Side-chain changes in a minibinder against an HhH-GPD family protein

The target was an HhH-GPD family protein from Pyrolobus fumarii.

Target sequence: MYGWRTGAILWAEDRRVCCEGCLLNELIAWSGLWMTGSPRDFGLGEGPVIGLSVSPWDDKLIFSSIFLSQNTSYARVLAWMEKLAPFIIEEKIERVEQLAAELGSYQVRLLPLALRRYIEARLAVYASNIWAARRILLTIPHVGVKIAHAHLLFTMYSGFPFPVDRHLRRMVGGNPVLPDKRLCKSYPCPRCPHRDSCTVWRLYKMYGLRAGLYQTLVWLQSQTPSAKRRLLERILLT

Starting binder sequence: MKETIEKLERYLEARAEFRKRVDKLNEVAENSSDEDAWNQKLDQAQAAGSVFIAEAEKLAKQVEKELKKL

The two are predicted to dock like this:
Amino acid sequence: MYGWRTGAILWAEDRRVCCEGCLLNELIAWSGLWMTGSPRDFGLGEGPVIGLSVSPWDDKLIFSSIFLSQNTSYARVLAWMEKLAPFIIEEKIERVEQLAAELGSYQVRLLPLALRRYIEARLAVYASNIWAARRILLTIPHVGVKIAHAHLLFTMYSGFPFPVDRHLRRMVGGNPVLPDKRLCKSYPCPRCPHRDSCTVWRLYKMYGLRAGLYQTLVWLQSQTPSAKRRLLERILLT
Amino acid sequence: MKETIEKLERYLEARAEFRKRVDKLNEVAENSSDEDAWNQKLDQAQAAGSVFIAEAEKLAKQVEKELKKL
Repeated sequence: MYGWRTGAILWAEDRRVCCEGCLLNELIAWSGLWMTGSPRDFGLGEGPVIGLSVSPWDDKLIFSSIFLSQNTSYARVLAWMEKLAPFIIEEKIERVEQLAAELGSYQVRLLPLALRRYIEARLAVYASNIWAARRILLTIPHVGVKIAHAHLLFTMYSGFPFPVDRHLRRMVGGNPVLPDKRLCKSYPCPRCPHRDSCTVWRLYKMYGLRAGLYQTLVWLQSQTPSAKRRLLERILLT
Repeated sequence: MKETIEKLERYLEARAEFRKRVDKLNEVAENSSDEDAWNQKLDQAQAAGSVFIAEAEKLAKQVEKELKKL
């Protein structure tokens, strides 16, 4: 594993999750034991129980990965992150800038400024309630609601909010709208004037604080059908 | 030991100021869409956060120095 605790080993045994080389709170976060569910819980058919994995300690890497994922493939994000991760961890923004120029893609060229702004704001993000944290993230250049919601989902123990794409929007029915950045900067979701038509709020009404887990299950189902992914699903926990 | 206590006190003061500035920022987020007020409070919270980290780093270095004497 890259990030906070290189060399930690997680495994499942007798319906328990075990870790060597990590602390209990790290085990709970990475395993997703703090929030679990199955496709059956949400009317998505049969499948294994999964947990919503988070890593509050790898926030710079998570921010960068999510930022780079705009309009690009997972494979390209992985390739970029293999080169960028050491400098992101150490906050060597000038080196990130140099590599971005060599790699050439617009996502990578935009990253250094966005990452610098995130680093300046990250303490305030963690110290704020979820809605103020979102508003801080939305001040960062080229960070939209989808990026902000994804970042919060993977770095906080919240389960809500979560990223929305057109696929997830279609699954809700009734022609809901995607989140509006202008409104998300001005209103917490419970007080948003357009909440009743918003995909995020409609899913919250259906699933509560487990709505982010629903989004994750929908995303995983859209990524099937590799045998290697079925093995990964067996490793994911109860 | 005297130096360590002084650095701890400065760390605690910086942490409290940071908390205060974040609380004011969150009040604006809850009660207002005024962008100028938001930006002012965000700048203040970020500045206080920078001071807090700097004092935390100074304290950590002092503790490391003390441990080397053991």

The complexes described here were computer models, and every outcome drawn from them was a prediction, not a measurement.

The first variant, Glu35Asp/Ala37Glu in the binder's second helix, was expected to help binding. Glu35 had only grazed the target's Lys185, whereas the shorter Asp35 formed a salt bridge with the target's Arg135. Position 37 had no lasting contact before or after. The salt bridge was a plausible cause, but the changes came together and contacts also shifted elsewhere. Both were kept, and this variant became the incumbent, the best design so far.

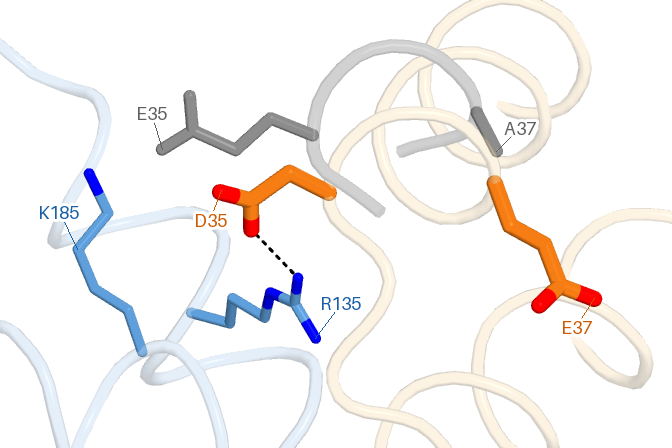
Glu35Asp/Ala37Glu, with old side chains in gray, new ones in orange, and the target's Arg135 and Lys185 in blue. Throughout, dashed lines are the polar contacts of just the one model drawn; some don't hold up in repeat predictions, and the text doesn't count them.

Phe52Gly, further along that helix, was expected to hurt badly. The ring had made only glancing contact with the target's Leu123, yet without it the binder could not be placed reliably. So little contact did not explain the loss, though glycine may have destabilized the helix or the binder's own packing.

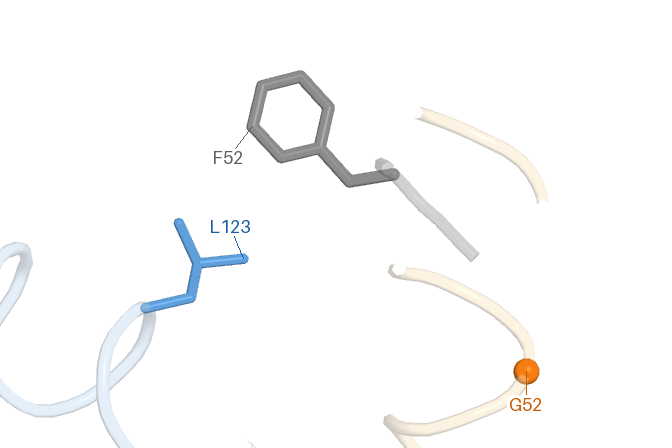
Phe52Gly overlaid on the earlier design's pose, beside the target's Leu123.

Trp38Phe was expected to help. Tryptophan had rested against the target's Ala132, Arg135 and Ile136. Phenylalanine kept Arg135 and Ile136 and traded Ala132 for Thr139, while the binder's Leu25 regained a contact with Ile136. The smaller, wholly nonpolar ring probably sat better against this target helix. The variant became the incumbent.

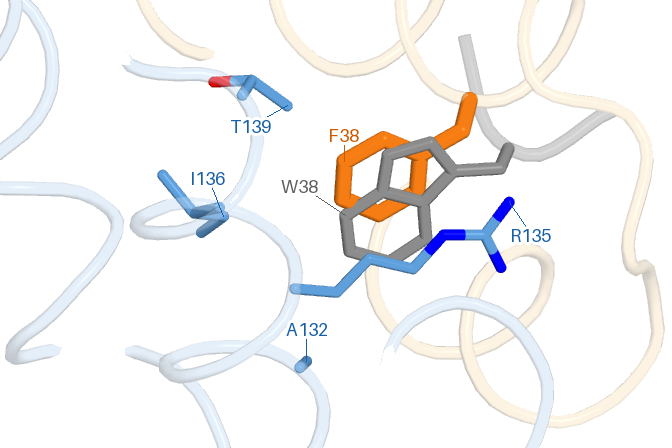
Trp38Phe with the target's Ala132, Arg135, Ile136 and Thr139.

At the same position, Phe38Asp was expected to hurt severely. No dependable complex emerged once the ring that lay on the target's Arg135, Ile136 and Thr139 was gone. An acid might seem a natural partner for arginine, but this site apparently needed a broad nonpolar surface.

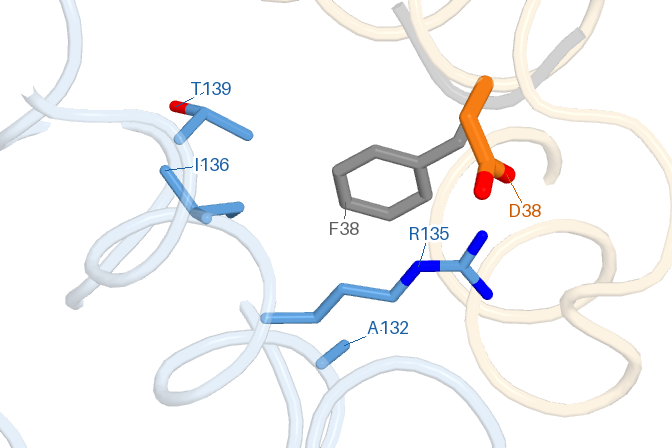
Phe38Asp superimposed on the earlier pose, with the target's Ala132, Arg135, Ile136 and Thr139.

Phe18Leu/Phe52Gly changed both helices and was expected to do great harm. Phe18 had covered the target's Leu123, Ala124 and Ala127, and in this incumbent Phe52 also leaned on Leu123. The variant had no convincing binding arrangement. Since Phe52Gly had already fared badly alone, the result said little about leucine at position 18.

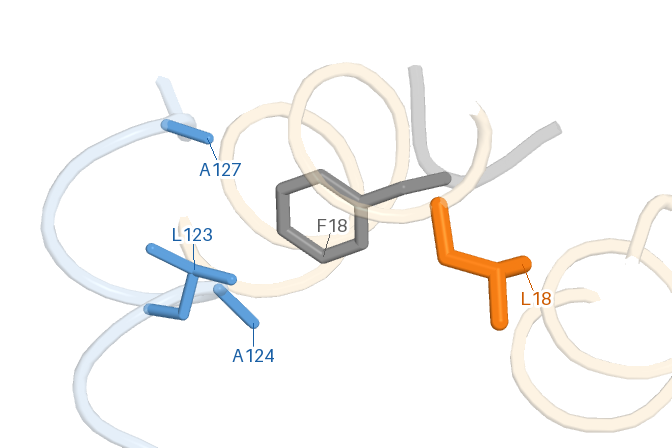
Phe18Leu overlaid on the earlier pose, with the target's Leu123, Ala124 and Ala127.

Ser32Asn/Asp35Leu was expected to hurt. Position 32, in the binder's loop, kept its hydrogen bond to the target's Arg135, a bond made through the backbone. Leu35 lay against the target's Lys185 but could not replace the salt bridges that Asp35 by then made with Arg135 and Lys185. Losing those polar links was the likelier cause, although the binder's Phe38 also lost touch with the target's Thr139.

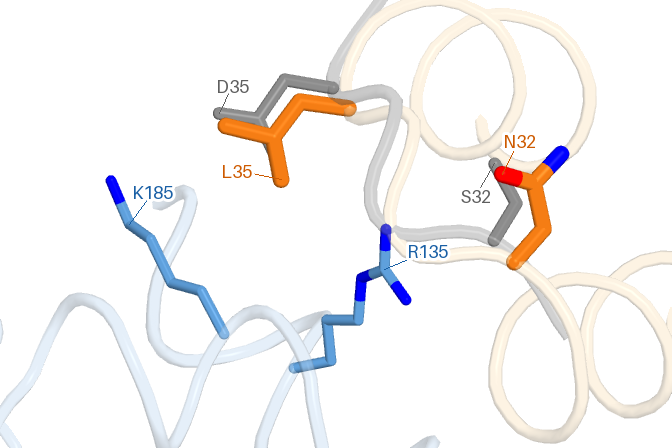
Ser32Asn/Asp35Leu with the target's Arg135 and Lys185.

Gln46Asn/Ile53Glu, both in the second helix, was expected to help. Gln46 had touched the target's Glu120 and Ala121, and the shorter asparagine retained only Ala121. Glu53 lay against the target's Leu123, as isoleucine had. These contacts did not explain the gain, and neither change could be credited alone. Both were carried forward in the new incumbent.

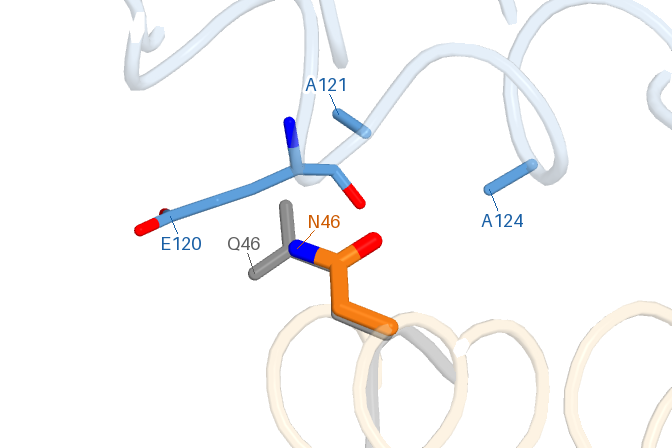
Gln46Asn with the target's Glu120, Ala121 and Ala124.

Ser33Ala/Gly49Ile was expected to hurt greatly. Both positions had only skimmed the target, and now Ala33 met its Ser186 while Ile49 pressed on its Leu123 and Ala124. However, the binder's Phe18 lost the target's Ala124, and its Asn46 lost Ala121. A branched side chain in place of glycine may have wedged the surfaces apart, adding contacts at the expense of established ones.

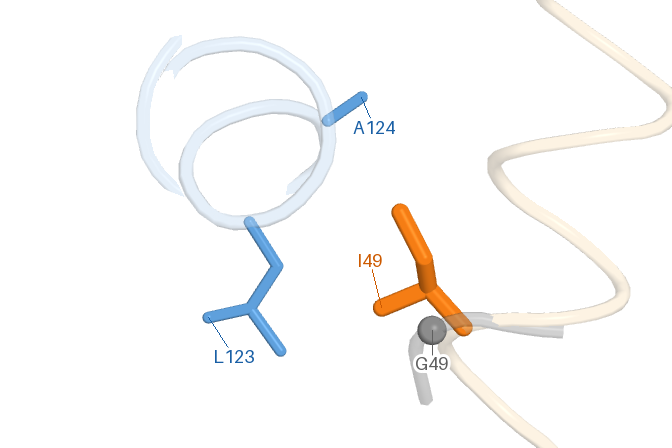
Gly49Ile with the target's Leu123 and Ala124.

In the first helix, Val22Phe was expected to hurt badly. Valine had sat against the target's Ala127, and with phenylalanine the model found no reliable placement. Alanine lets a neighboring helix approach closely, so there was probably too little room for a ring.

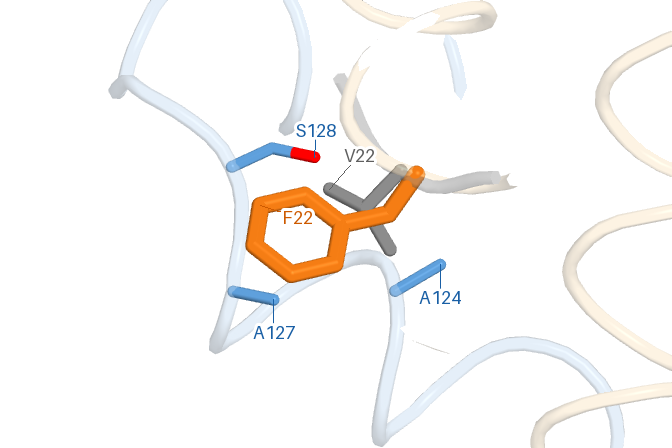
Val22Phe with the target's Ala124, Ala127 and Ser128.

Asn26Glu was expected to make little difference. Asparagine had hydrogen-bonded to Ser128 and Asn129 in a target loop and touched nearby Ala132. Glutamate gave up the Ser128 bond and the Ala132 contact but still bonded to Asn129, including its backbone. That hold on the loop seemed sufficient, but the incumbent kept Asn26.

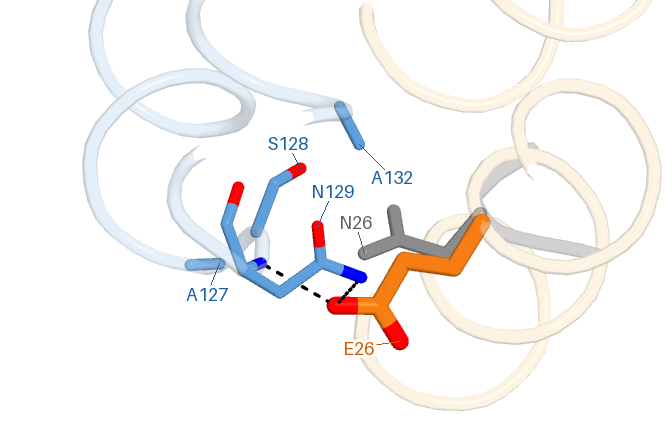
Asn26Glu with the target's Ala127, Ser128, Asn129 and Ala132.

Phe38Glu/Glu53Val was expected to hurt severely. Phe38 had covered the target's Arg135, Ile136 and Thr139, and Glu53 had met its Leu123, but the variant gave no trustworthy complex. The earlier aspartate result pointed to the acid at position 38, although a contribution from Val53 could not be excluded.

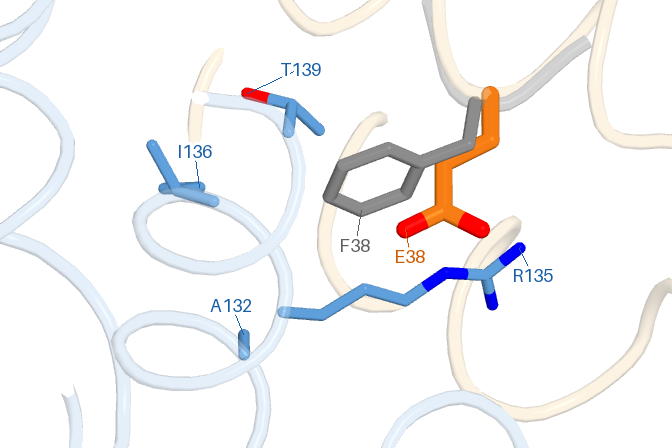
Phe38Glu superimposed on the earlier pose, with the target's Ala132, Arg135, Ile136 and Thr139.

Leu42His, one helical turn from Phe38, was expected to do substantial harm. Leucine had spanned the target's Ile136 and Thr139, whereas histidine reached only Ile136. On the other helix, the binder's Asn26 lost hydrogen bonds to the target's Ser128 and Asn129. A flat, polar ring apparently fitted this patch poorly enough to disturb distant contacts.

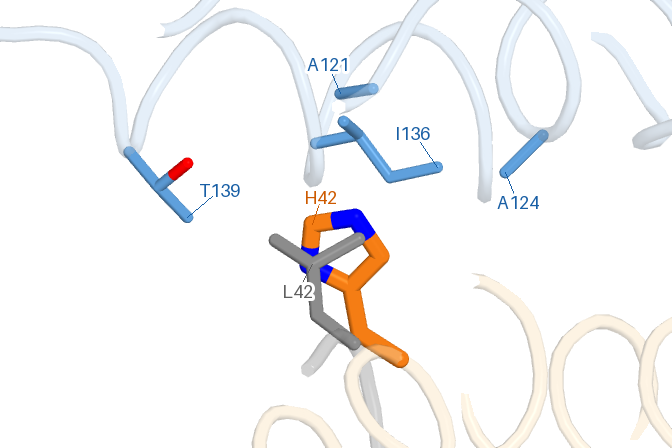
Leu42His with the target's Ala121, Ala124, Ile136 and Thr139.

Asn26Ser/Glu30Leu was expected to hurt. Serine scarcely reached the target's Ser128, Asn129 and Ala132, and the hydrogen bonds of Asn26 disappeared. Glu30 had formed a salt bridge with the target's Arg191; leucine instead made a backbone hydrogen bond there and rested on the target's Trp131. Either loss of polar side-chain contact could have been responsible.

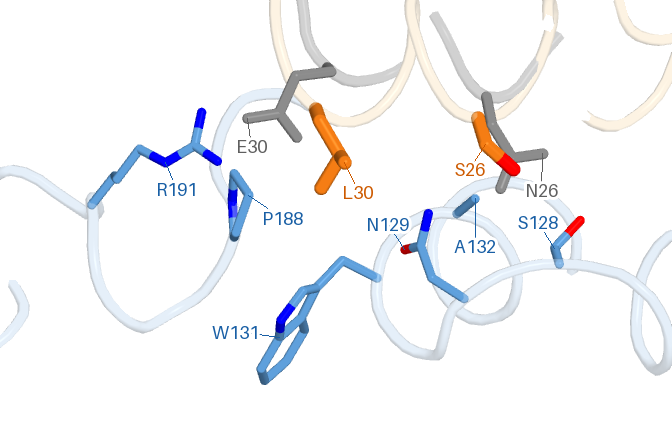
Asn26Ser/Glu30Leu with the target's Ser128, Asn129, Trp131, Ala132, Pro188 and Arg191.

Phe38Tyr added a hydroxyl group and was expected to hurt greatly. The ring kept the target's Arg135 but lost Ile136 and Thr139, and the binder's Asn26 lost much of its hold on the target loop. Size alone was an unlikely reason, because the larger tryptophan had been accommodated earlier. More plausibly, the site had no place for a polar group at the ring's tip.

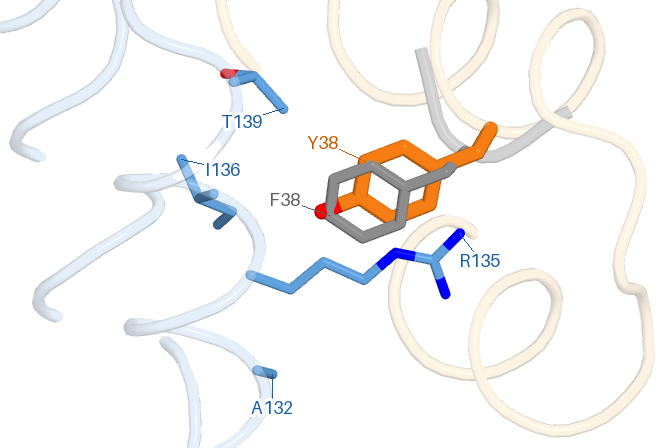
Phe38Tyr with the target's Ala132, Arg135, Ile136 and Thr139.

With Asp35Gln, binding was expected to stay about the same. The salt bridges gave way to a hydrogen bond with the target's Arg135 and packing against its Lys185. This suggested that a well-placed polar group could serve here without a negative charge. Asp35 remained in the incumbent.

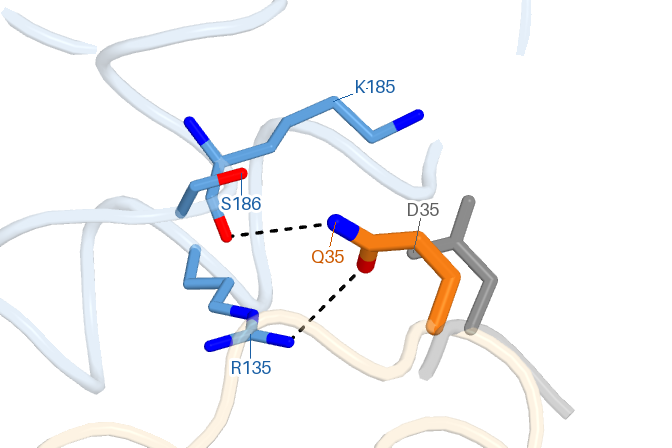
Asp35Gln with the target's Arg135, Lys185 and Ser186.

Glu30Arg/Asp35Val was expected to hurt. Arg30 put a positive charge near the target's Arg191, with a backbone hydrogen bond replacing the salt bridge. Val35 merely brushed the target's Arg135, leaving no bridge to it or to Lys185. Removing both acids probably made a poorer match for this basic surface, though their shares could not be separated.

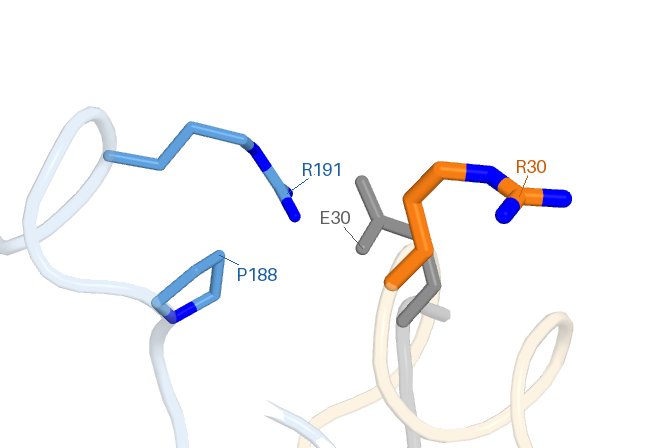
Glu30Arg with the target's Pro188 and Arg191.

Leu42Phe was expected to hurt badly. The ring kept the target's Ile136 but exchanged Thr139 for Ala121, and the binder's Phe18, Leu25 and Asn26 all lost contacts. Since both a polar and a nonpolar ring fared poorly here, the branched shape of leucine seemed to matter beyond its hydrophobicity.

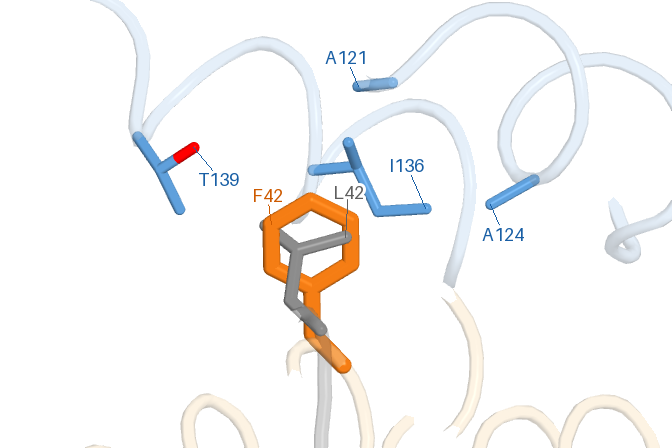
Leu42Phe with the target's Ala121, Ala124, Ile136 and Thr139.

Ala29Phe was expected neither to help nor to hurt appreciably. Alanine had touched only the target's Ala132, while phenylalanine also reached Trp131, Arg135 and Pro188. The binder's Ser32, however, lost its backbone hydrogen bond to Arg135, which may have offset the wider packing. The change was not kept.

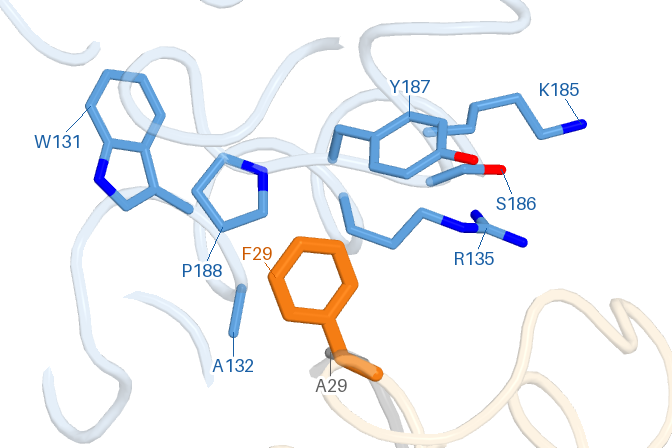
Ala29Phe with the target's Trp131, Ala132, Arg135, Lys185, Ser186, Tyr187 and Pro188.

The best design overall carried Glu35Asp/Ala37Glu/Trp38Phe/Gln46Asn/Ile53Glu. It was predicted to bind far better than the starting design, and its interface was modeled with confidence.

Final binder sequence: MKETIEKLERYLEARAEFRKRVDKLNEVAENSSDDDEFNQKLDQANAAGSVFEAEAEKLAKQVEKELKKL

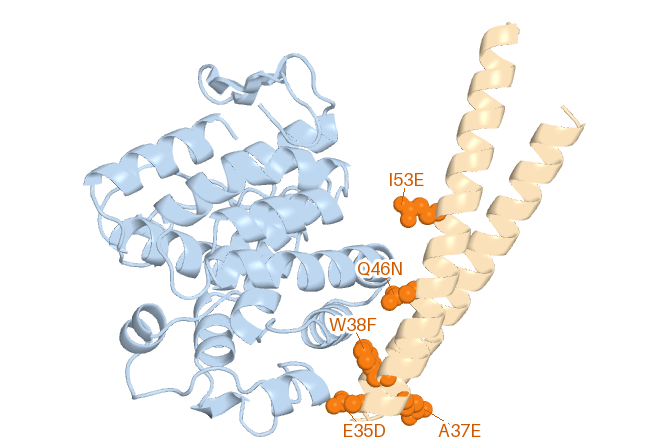
The whole final complex, with the target in pale blue, the binder in pale orange, and side chains that differ from the start as orange spheres.

The predictions favored closely fitted nonpolar side chains at the center of the interface: the binder's Phe38 and Leu42 against the target's Ile136 and Thr139, and a compact Val22 against its Ala127. Around the target's Leu123, they favored keeping the binder's Phe52 and, less certainly, Phe18 and a tiny residue at position 49. Asn46 and Glu53 were supported only as a pair.

Around that center, the predictions favored polar partners. These were asparagine or glutamate at binder position 26 for the target's Asn129, aspartate or glutamine at 35 for its Arg135 and Lys185, and possibly an acid at 30 for its Arg191. The changes to avoid were an acid or tyrosine at binder position 38, rings at 22 or 42, glycine at 52 and, on the evidence of paired changes, bulk at 49 or a nonpolar side chain at 35.